Engineer: The site mixes exposed hydrophobic and aromatic side chains with several acids, mostly on strands. How does a nanobody cover the greasy parts without leaving charges buried and unpaired? The target is a plasmid maintenance system killer protein from the Parcubacteria group.

Target sequence: MREIRSAHFKRSYKKFAREIRVAFVKQMRFLLADMRHPSLRAKKYDETHGIWQARVTNNVRFYFTIEDDTYYLIEIEKHTD

Starting nanobody: QVQLQESGGGLVQAGGSLRLSCAASGISDSFFYTAWYRQTPGKQRERIAIILGEDSTNYVDSVKGRFTISRDDAKNTMYLQMNSLIPEDTAVYYCNLRTRIKRHFEDFWGRGTQVTVSS

Analyst: Every structure and outcome here comes from computation, not from an assay. Numbering is sequential along each chain, not an antibody scheme. Replacements are always in the binder, and each step is compared with the parent sequence, the best design so far.

Engineer: What does p.Phe105Ala do in CDR3?

Analyst: It gives a predicted loss. Phe105 rests against the target's Tyr45, Ile51 and Ile74, and with alanine no reliable binding mode emerges. This parent seems to need a ring on that hydrophobic patch.

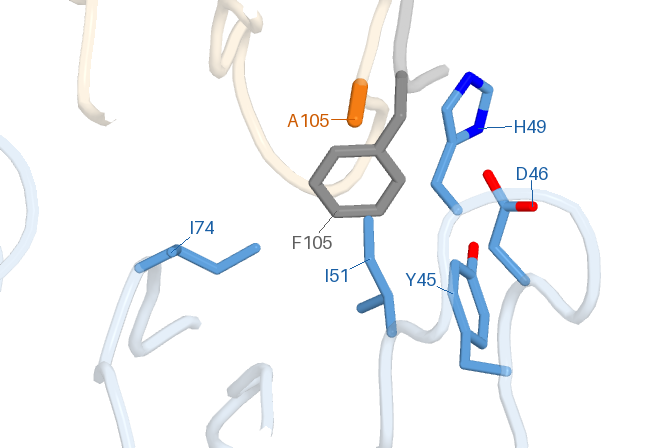
p.Phe105Ala near target Tyr45, Ile51 and Ile74, with the old side chain gray, the new one orange and target residues blue. Dashes in these pictures mark polar contacts in a single prediction; the text counts only contacts that most of the models share.

Engineer: And p.Ile50Phe in CDR2, with p.Arg103Gln and p.Phe105Tyr in CDR3?

Analyst: Again a predicted loss. In the parent, Ile50 only grazes target Glu67, and Arg103 target Tyr45 and Asp81. The variant cannot be placed with confidence, so no single replacement can be blamed.

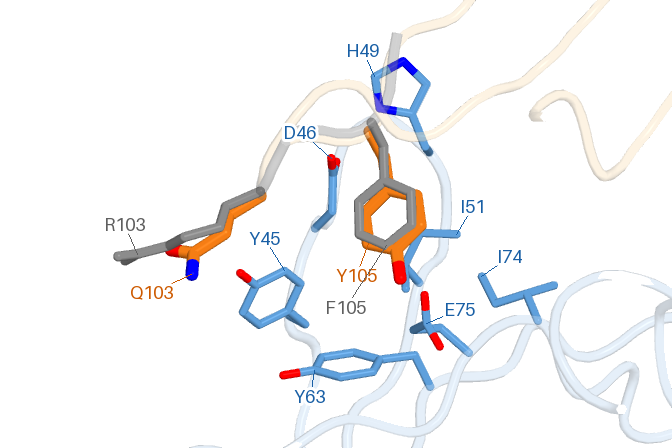
p.Phe105Tyr and p.Arg103Gln near target Tyr45, Ile51 and Tyr63.

Engineer: What about p.Ser30Asn in CDR1?

Analyst: The prediction is essentially unchanged. Serine brushes target His8 and Arg11, asparagine only Arg11. One small polar group replaces another at the rim, and the parent stays.

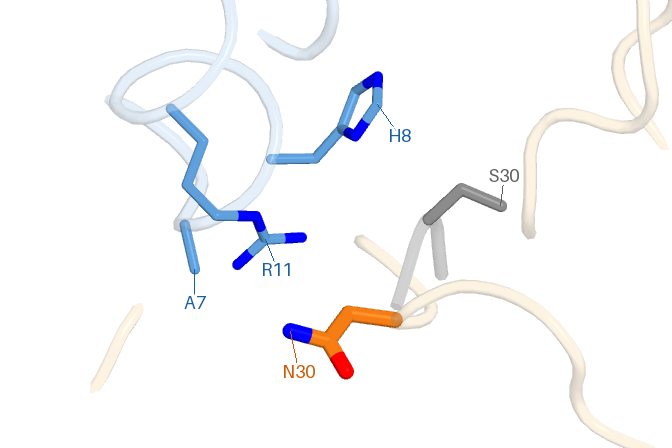
p.Ser30Asn beside target His8 and Arg11.

Engineer: How does p.Arg100Phe fare in CDR3?

Analyst: It is a predicted gain and becomes the parent sequence. Arginine forms a salt bridge with target Glu77; phenylalanine instead settles among target Tyr45, Ile51, Tyr63, Ile74 and Glu75. Binder Arg103 now lies against target Tyr45 and Tyr63 and pairs with Glu77. Burying a ring while another arginine serves the acid probably outweighs the losses, which include binder Asn58's hydrogen bond to target Asp68.

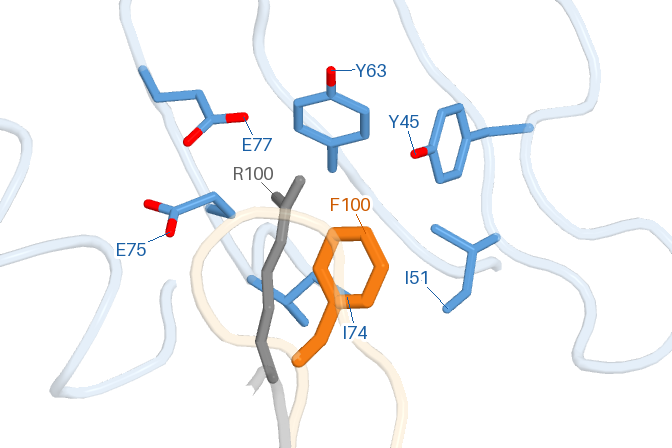
p.Arg100Phe among target Tyr45, Ile51, Tyr63, Ile74 and Glu77.

Engineer: What comes of p.Leu52Ile in CDR2?

Analyst: A predicted loss. Leucine reaches target Ile4, Glu67 and Tyr72, whereas isoleucine misses Ile4. Branching nearer the backbone likely gives a poorer fit despite similar hydrophobicity.

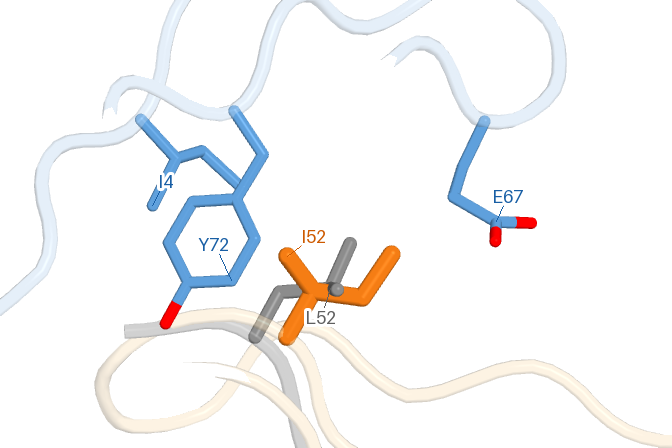
p.Leu52Ile with target Ile4, Glu67 and Tyr72.

Engineer: Take p.Tyr33Trp in CDR1, with p.Gly53Leu and p.Ser56Thr in CDR2.

Analyst: The predicted loss is large. Trp33 gives up tyrosine's faint contact with target Glu67 and Tyr72, while Thr56 stays marginal. Leu53 leans on target Ser6 and Tyr72, but the backbone hydrogen bonds from binder Gly53 and Phe32 to Tyr72 disappear. Added bulk may hold the loops off the strand.

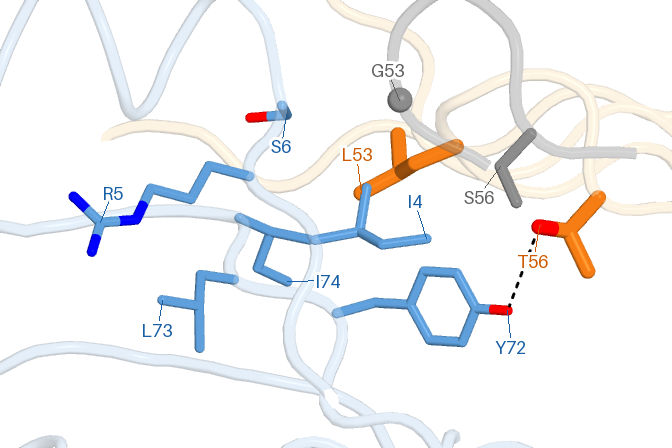
p.Gly53Leu and p.Ser56Thr near target Ile4, Ser6 and Tyr72.

Engineer: And p.Phe31Asp in CDR1?

Analyst: That brings a predicted loss. Phe31 has no lasting partner, whereas aspartate hydrogen-bonds to target His8 and pairs with Arg11. But the binder repositions, and its Phe32 loses target Tyr72 and Ile74. The new polar contacts apparently do not repay that cost.

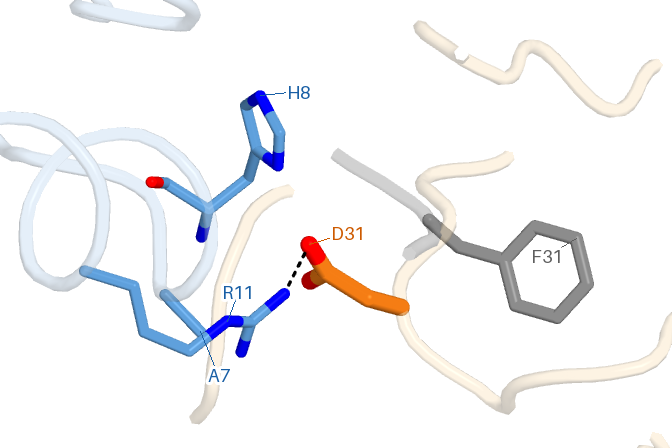
p.Phe31Asp beside target His8 and Arg11.

Engineer: What happens with p.Arg103Tyr?

Analyst: A large predicted loss follows. Tyrosine still meets target Tyr63 and Glu77 and hydrogen-bonds to the Lys78 backbone, but the Glu77 salt bridge and Tyr45 contact go. Arginine probably suits this spot because it can both lie along rings and balance an acid.

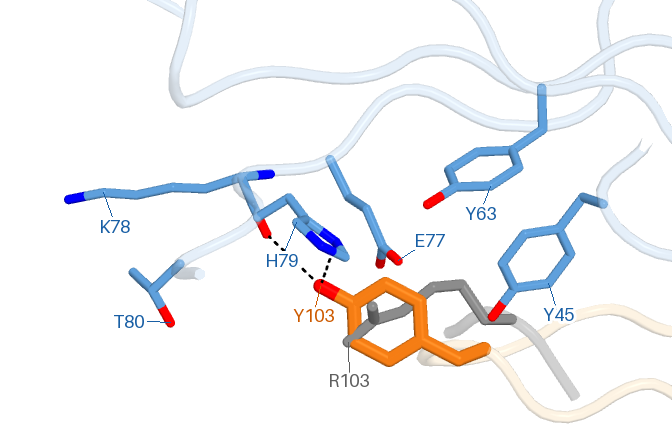
p.Arg103Tyr near target Tyr45, Tyr63, Glu77 and Lys78.

Engineer: Consider p.Asp29Phe in CDR1, with p.Gly53Arg and p.Phe105Tyr.

Analyst: Together they cause a large predicted loss, with no dependable docking. Asp29's salt bridge to target Arg11 is removed, and arginine may crowd the place where Gly53's backbone bonds to target Tyr72. Their shares cannot be separated.

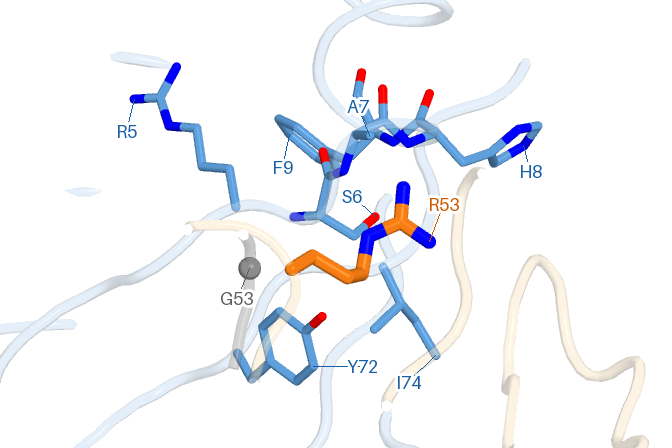
p.Gly53Arg near target Ser6 and Tyr72, with the variant laid onto the earlier design's pose.

Engineer: How about p.Phe32Ser in CDR1, with p.Leu52Tyr and p.Phe100Val?

Analyst: The set is a large predicted loss, and its placement is uncertain. In the parent, Phe32 covers target Tyr72 and Ile74, Leu52 reaches target Ile4, and Phe100 occupies the patch around target Ile51. Shrinking two rings plausibly strips away too much hydrophobic contact.

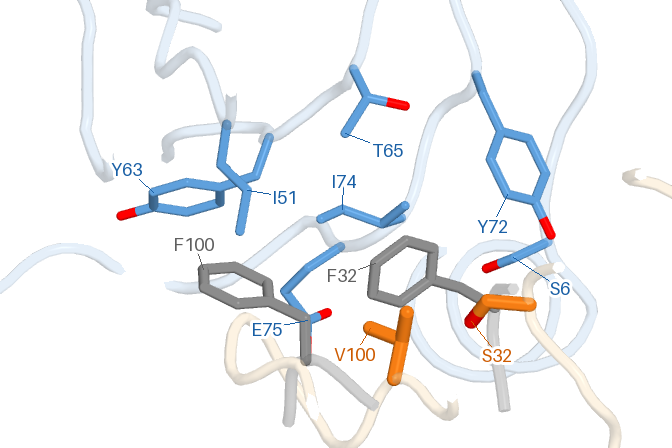
p.Phe100Val and p.Phe32Ser near target Ile51, Tyr72 and Ile74.

Engineer: And p.Phe105Tyr alone?

Analyst: The predicted result is neutral, so the parent stays. Either ring sits against target His49 and Ile51. The hydroxyl is tolerated here, which points to the other replacements in the Asp29Phe combination as the source of its loss.

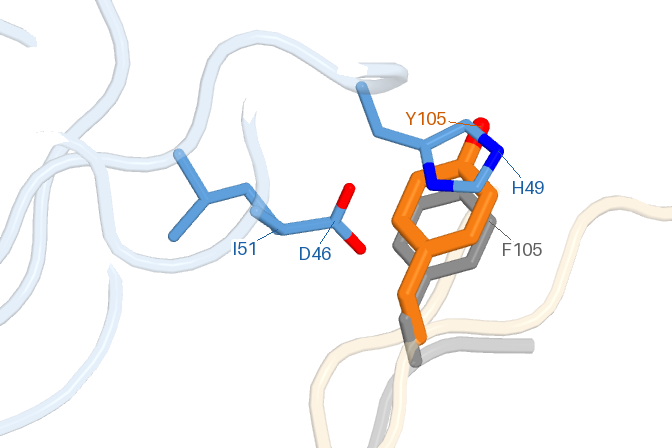
p.Phe105Tyr beside target His49 and Ile51.

Engineer: What about p.Phe31Asp and p.Phe105Ala together with p.Glu54Asp in CDR2?

Analyst: They give a large predicted gain and form the new parent sequence. The binder shifts. Asp31 hydrogen-bonds to the backbone of target Ala7 and His8, a good role for a short carboxylate beside a helix start. Asp54 pairs with target Arg2 and touches Ile4, where glutamate only skimmed Lys10. Ala105 gives up target Ile51 but bonds to His49 through its backbone. Binder Tyr33 gains hydrogen bonds to target Thr65 and Glu67, while binder Phe32 loses its hold on target Tyr72 and Ile74.

Two of these replacements lose when made singly, though Ala105 does so before Phe100 is present to cover the hydrophobic patch. The credit belongs to the combination.

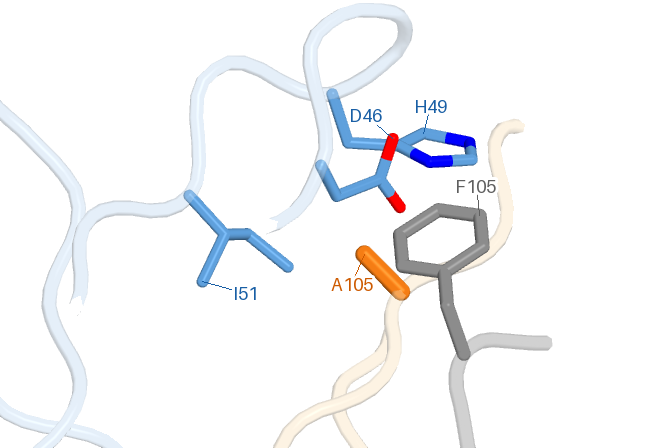
p.Phe105Ala near target His49 and Ile51.

Engineer: What do p.Phe32Lys, p.Asn58Gln in CDR2 and p.Asp107Glu in CDR3 do?

Analyst: They amount to a predicted loss. Positions 32 and 107 remain peripheral. Gln58 trades contact with target Asp68 for a hydrogen bond to the Glu67 backbone. Binder Arg98 gains a salt bridge to target Glu67, but binder Tyr33 loses its bond to that acid, and framework Arg47 its pairing with target Asp68. Disturbing this network may be the cost.

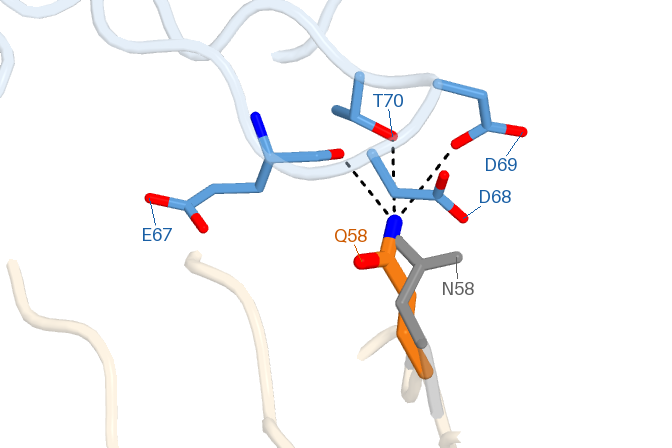
p.Asn58Gln beside target Glu67 and Asp68.

Engineer: And p.Asp31Glu, p.Phe100Leu and p.Asp107Ser?

Analyst: A large loss is predicted. Glu31 keeps the backbone bond to target Ala7 but not His8. Leu100 retains target Tyr72 and Ile74 but misses Thr65, which also loses its bond to binder Tyr33. Position 107 stays marginal. Length and shape seem to matter even within a chemical class, though no replacement is isolated.

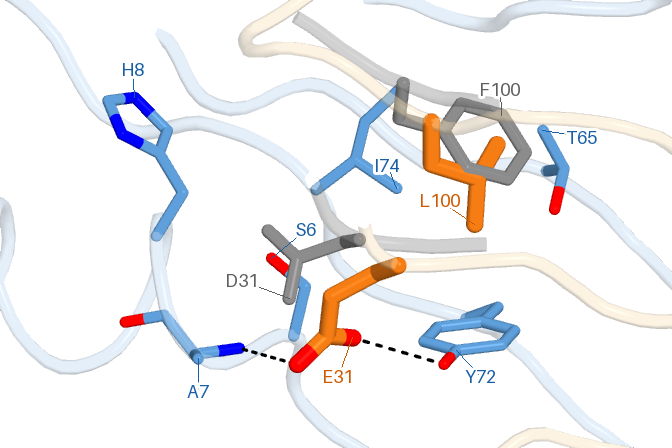
p.Asp31Glu and p.Phe100Leu near target Ala7, His8, Thr65, Tyr72 and Ile74.

Engineer: Then p.Asn58Thr, p.Arg103Ser and p.Asp107Asn?

Analyst: This is also a large predicted loss. Contacts at 58 and 107 hardly change. Arg103 engages target Tyr45, Tyr63 and Glu75 and pairs with Glu77, whereas serine keeps only Tyr63, making it the likeliest cause.

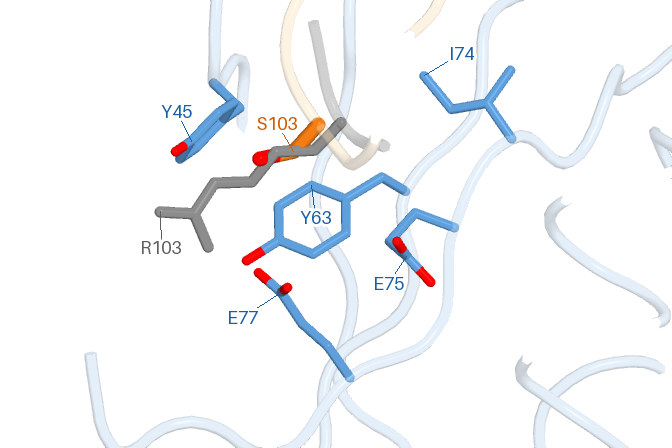
p.Arg103Ser near target Tyr45, Tyr63, Glu75 and Glu77.

Engineer: What if p.Arg103Ser comes with p.Phe32Leu and p.Leu52His?

Analyst: The outcome is a large predicted loss. In a rearranged complex, Ser103 hydrogen-bonds to target Tyr45, Tyr63 and Glu77 but offers no charge. His52 exchanges target Ile4, Glu67 and Thr70 for Tyr72, Leu32 finds no stable partner, and binder Tyr33 loses its bonds to target Thr65 and Glu67. The new contacts apparently cannot compensate.

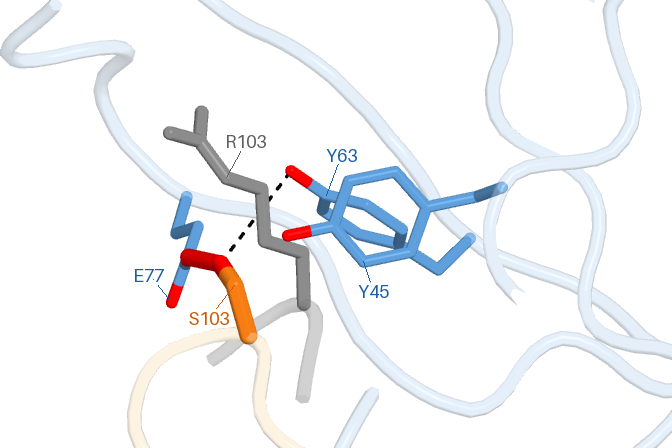
p.Arg103Ser near target Tyr45, Tyr63 and Glu77, with the old binder laid onto the new pose.

Engineer: How does p.Asp31Tyr come out?

Analyst: As a predicted loss. Tyrosine abandons the backbone bonds to target Ala7 and His8 and holds nothing consistently. The binder moves, its Phe32 regaining target Tyr72 while its Tyr33 loses target Thr65 and Glu67. Aspartate seems to support this parent's orientation, although it is unfavorable in the earlier setting.

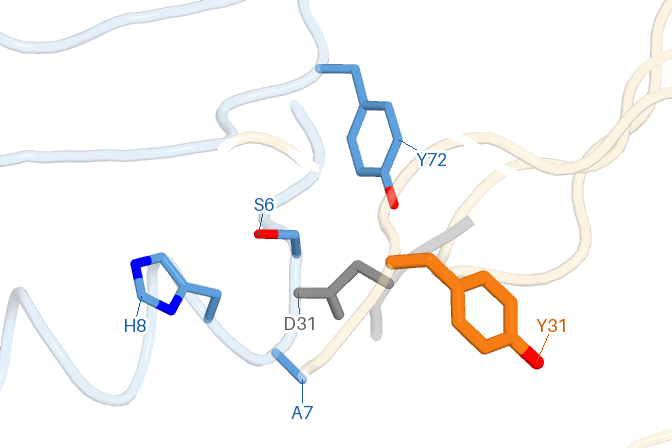
p.Asp31Tyr near target Ser6, Ala7 and His8.

Engineer: And p.Ser56Arg?

Analyst: It makes no real predicted difference, and is not kept. Serine hydrogen-bonds to target Arg2. Arginine lies against target Arg2 and Ile4, but brings like charges together, and binder Asp54 loses its salt bridge. Extra contact may offset the poorer electrostatics.

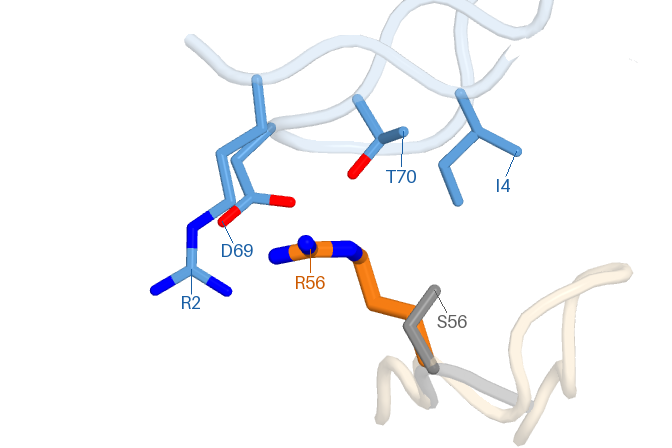
p.Ser56Arg beside target Arg2 and Ile4.

Engineer: Which design comes out best overall?

Analyst: The one carrying p.Phe31Asp, p.Glu54Asp, p.Arg100Phe and p.Phe105Ala, a large predicted gain over the start, with a confidently modelled interface.

Final sequence: QVQLQESGGGLVQAGGSLRLSCAASGISDSDFYTAWYRQTPGKQRERIAIILGDDSTNYVDSVKGRFTISRDDAKNTMYLQMNSLIPEDTAVYYCNLRTFIKRHAEDFWGRGTQVTVSS

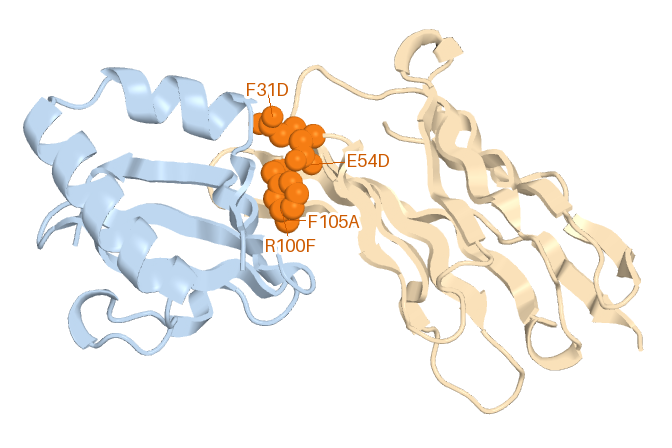
The final complex, with the target pale blue, the binder pale orange and side chains that differ from the start as orange spheres.

Engineer: What does this target want from a binder?

Analyst: The predictions favor an aromatic ring at binder position 100, over target Thr65, Tyr72 and Ile74, and arginine at 103, spanning target Tyr45, Tyr63 and Glu77. Leucine at 52 suits target Ile4. Around these, binder Tyr33 and Arg47 serve the target's Glu67 region, while binder Arg98 holds target His49.

Short acids at 31 and 54, facing the target's Ala7–His8 backbone and Arg2, are favored as a set with alanine at 105. The predictions argue against removing the charge at 103 or using isoleucine at 52 and, less certainly because those replacements come in groups, against shrinking 100 or adding bulk at 53. They also discourage judging a replacement by its own contacts alone, since its value depends on how the whole binder sits.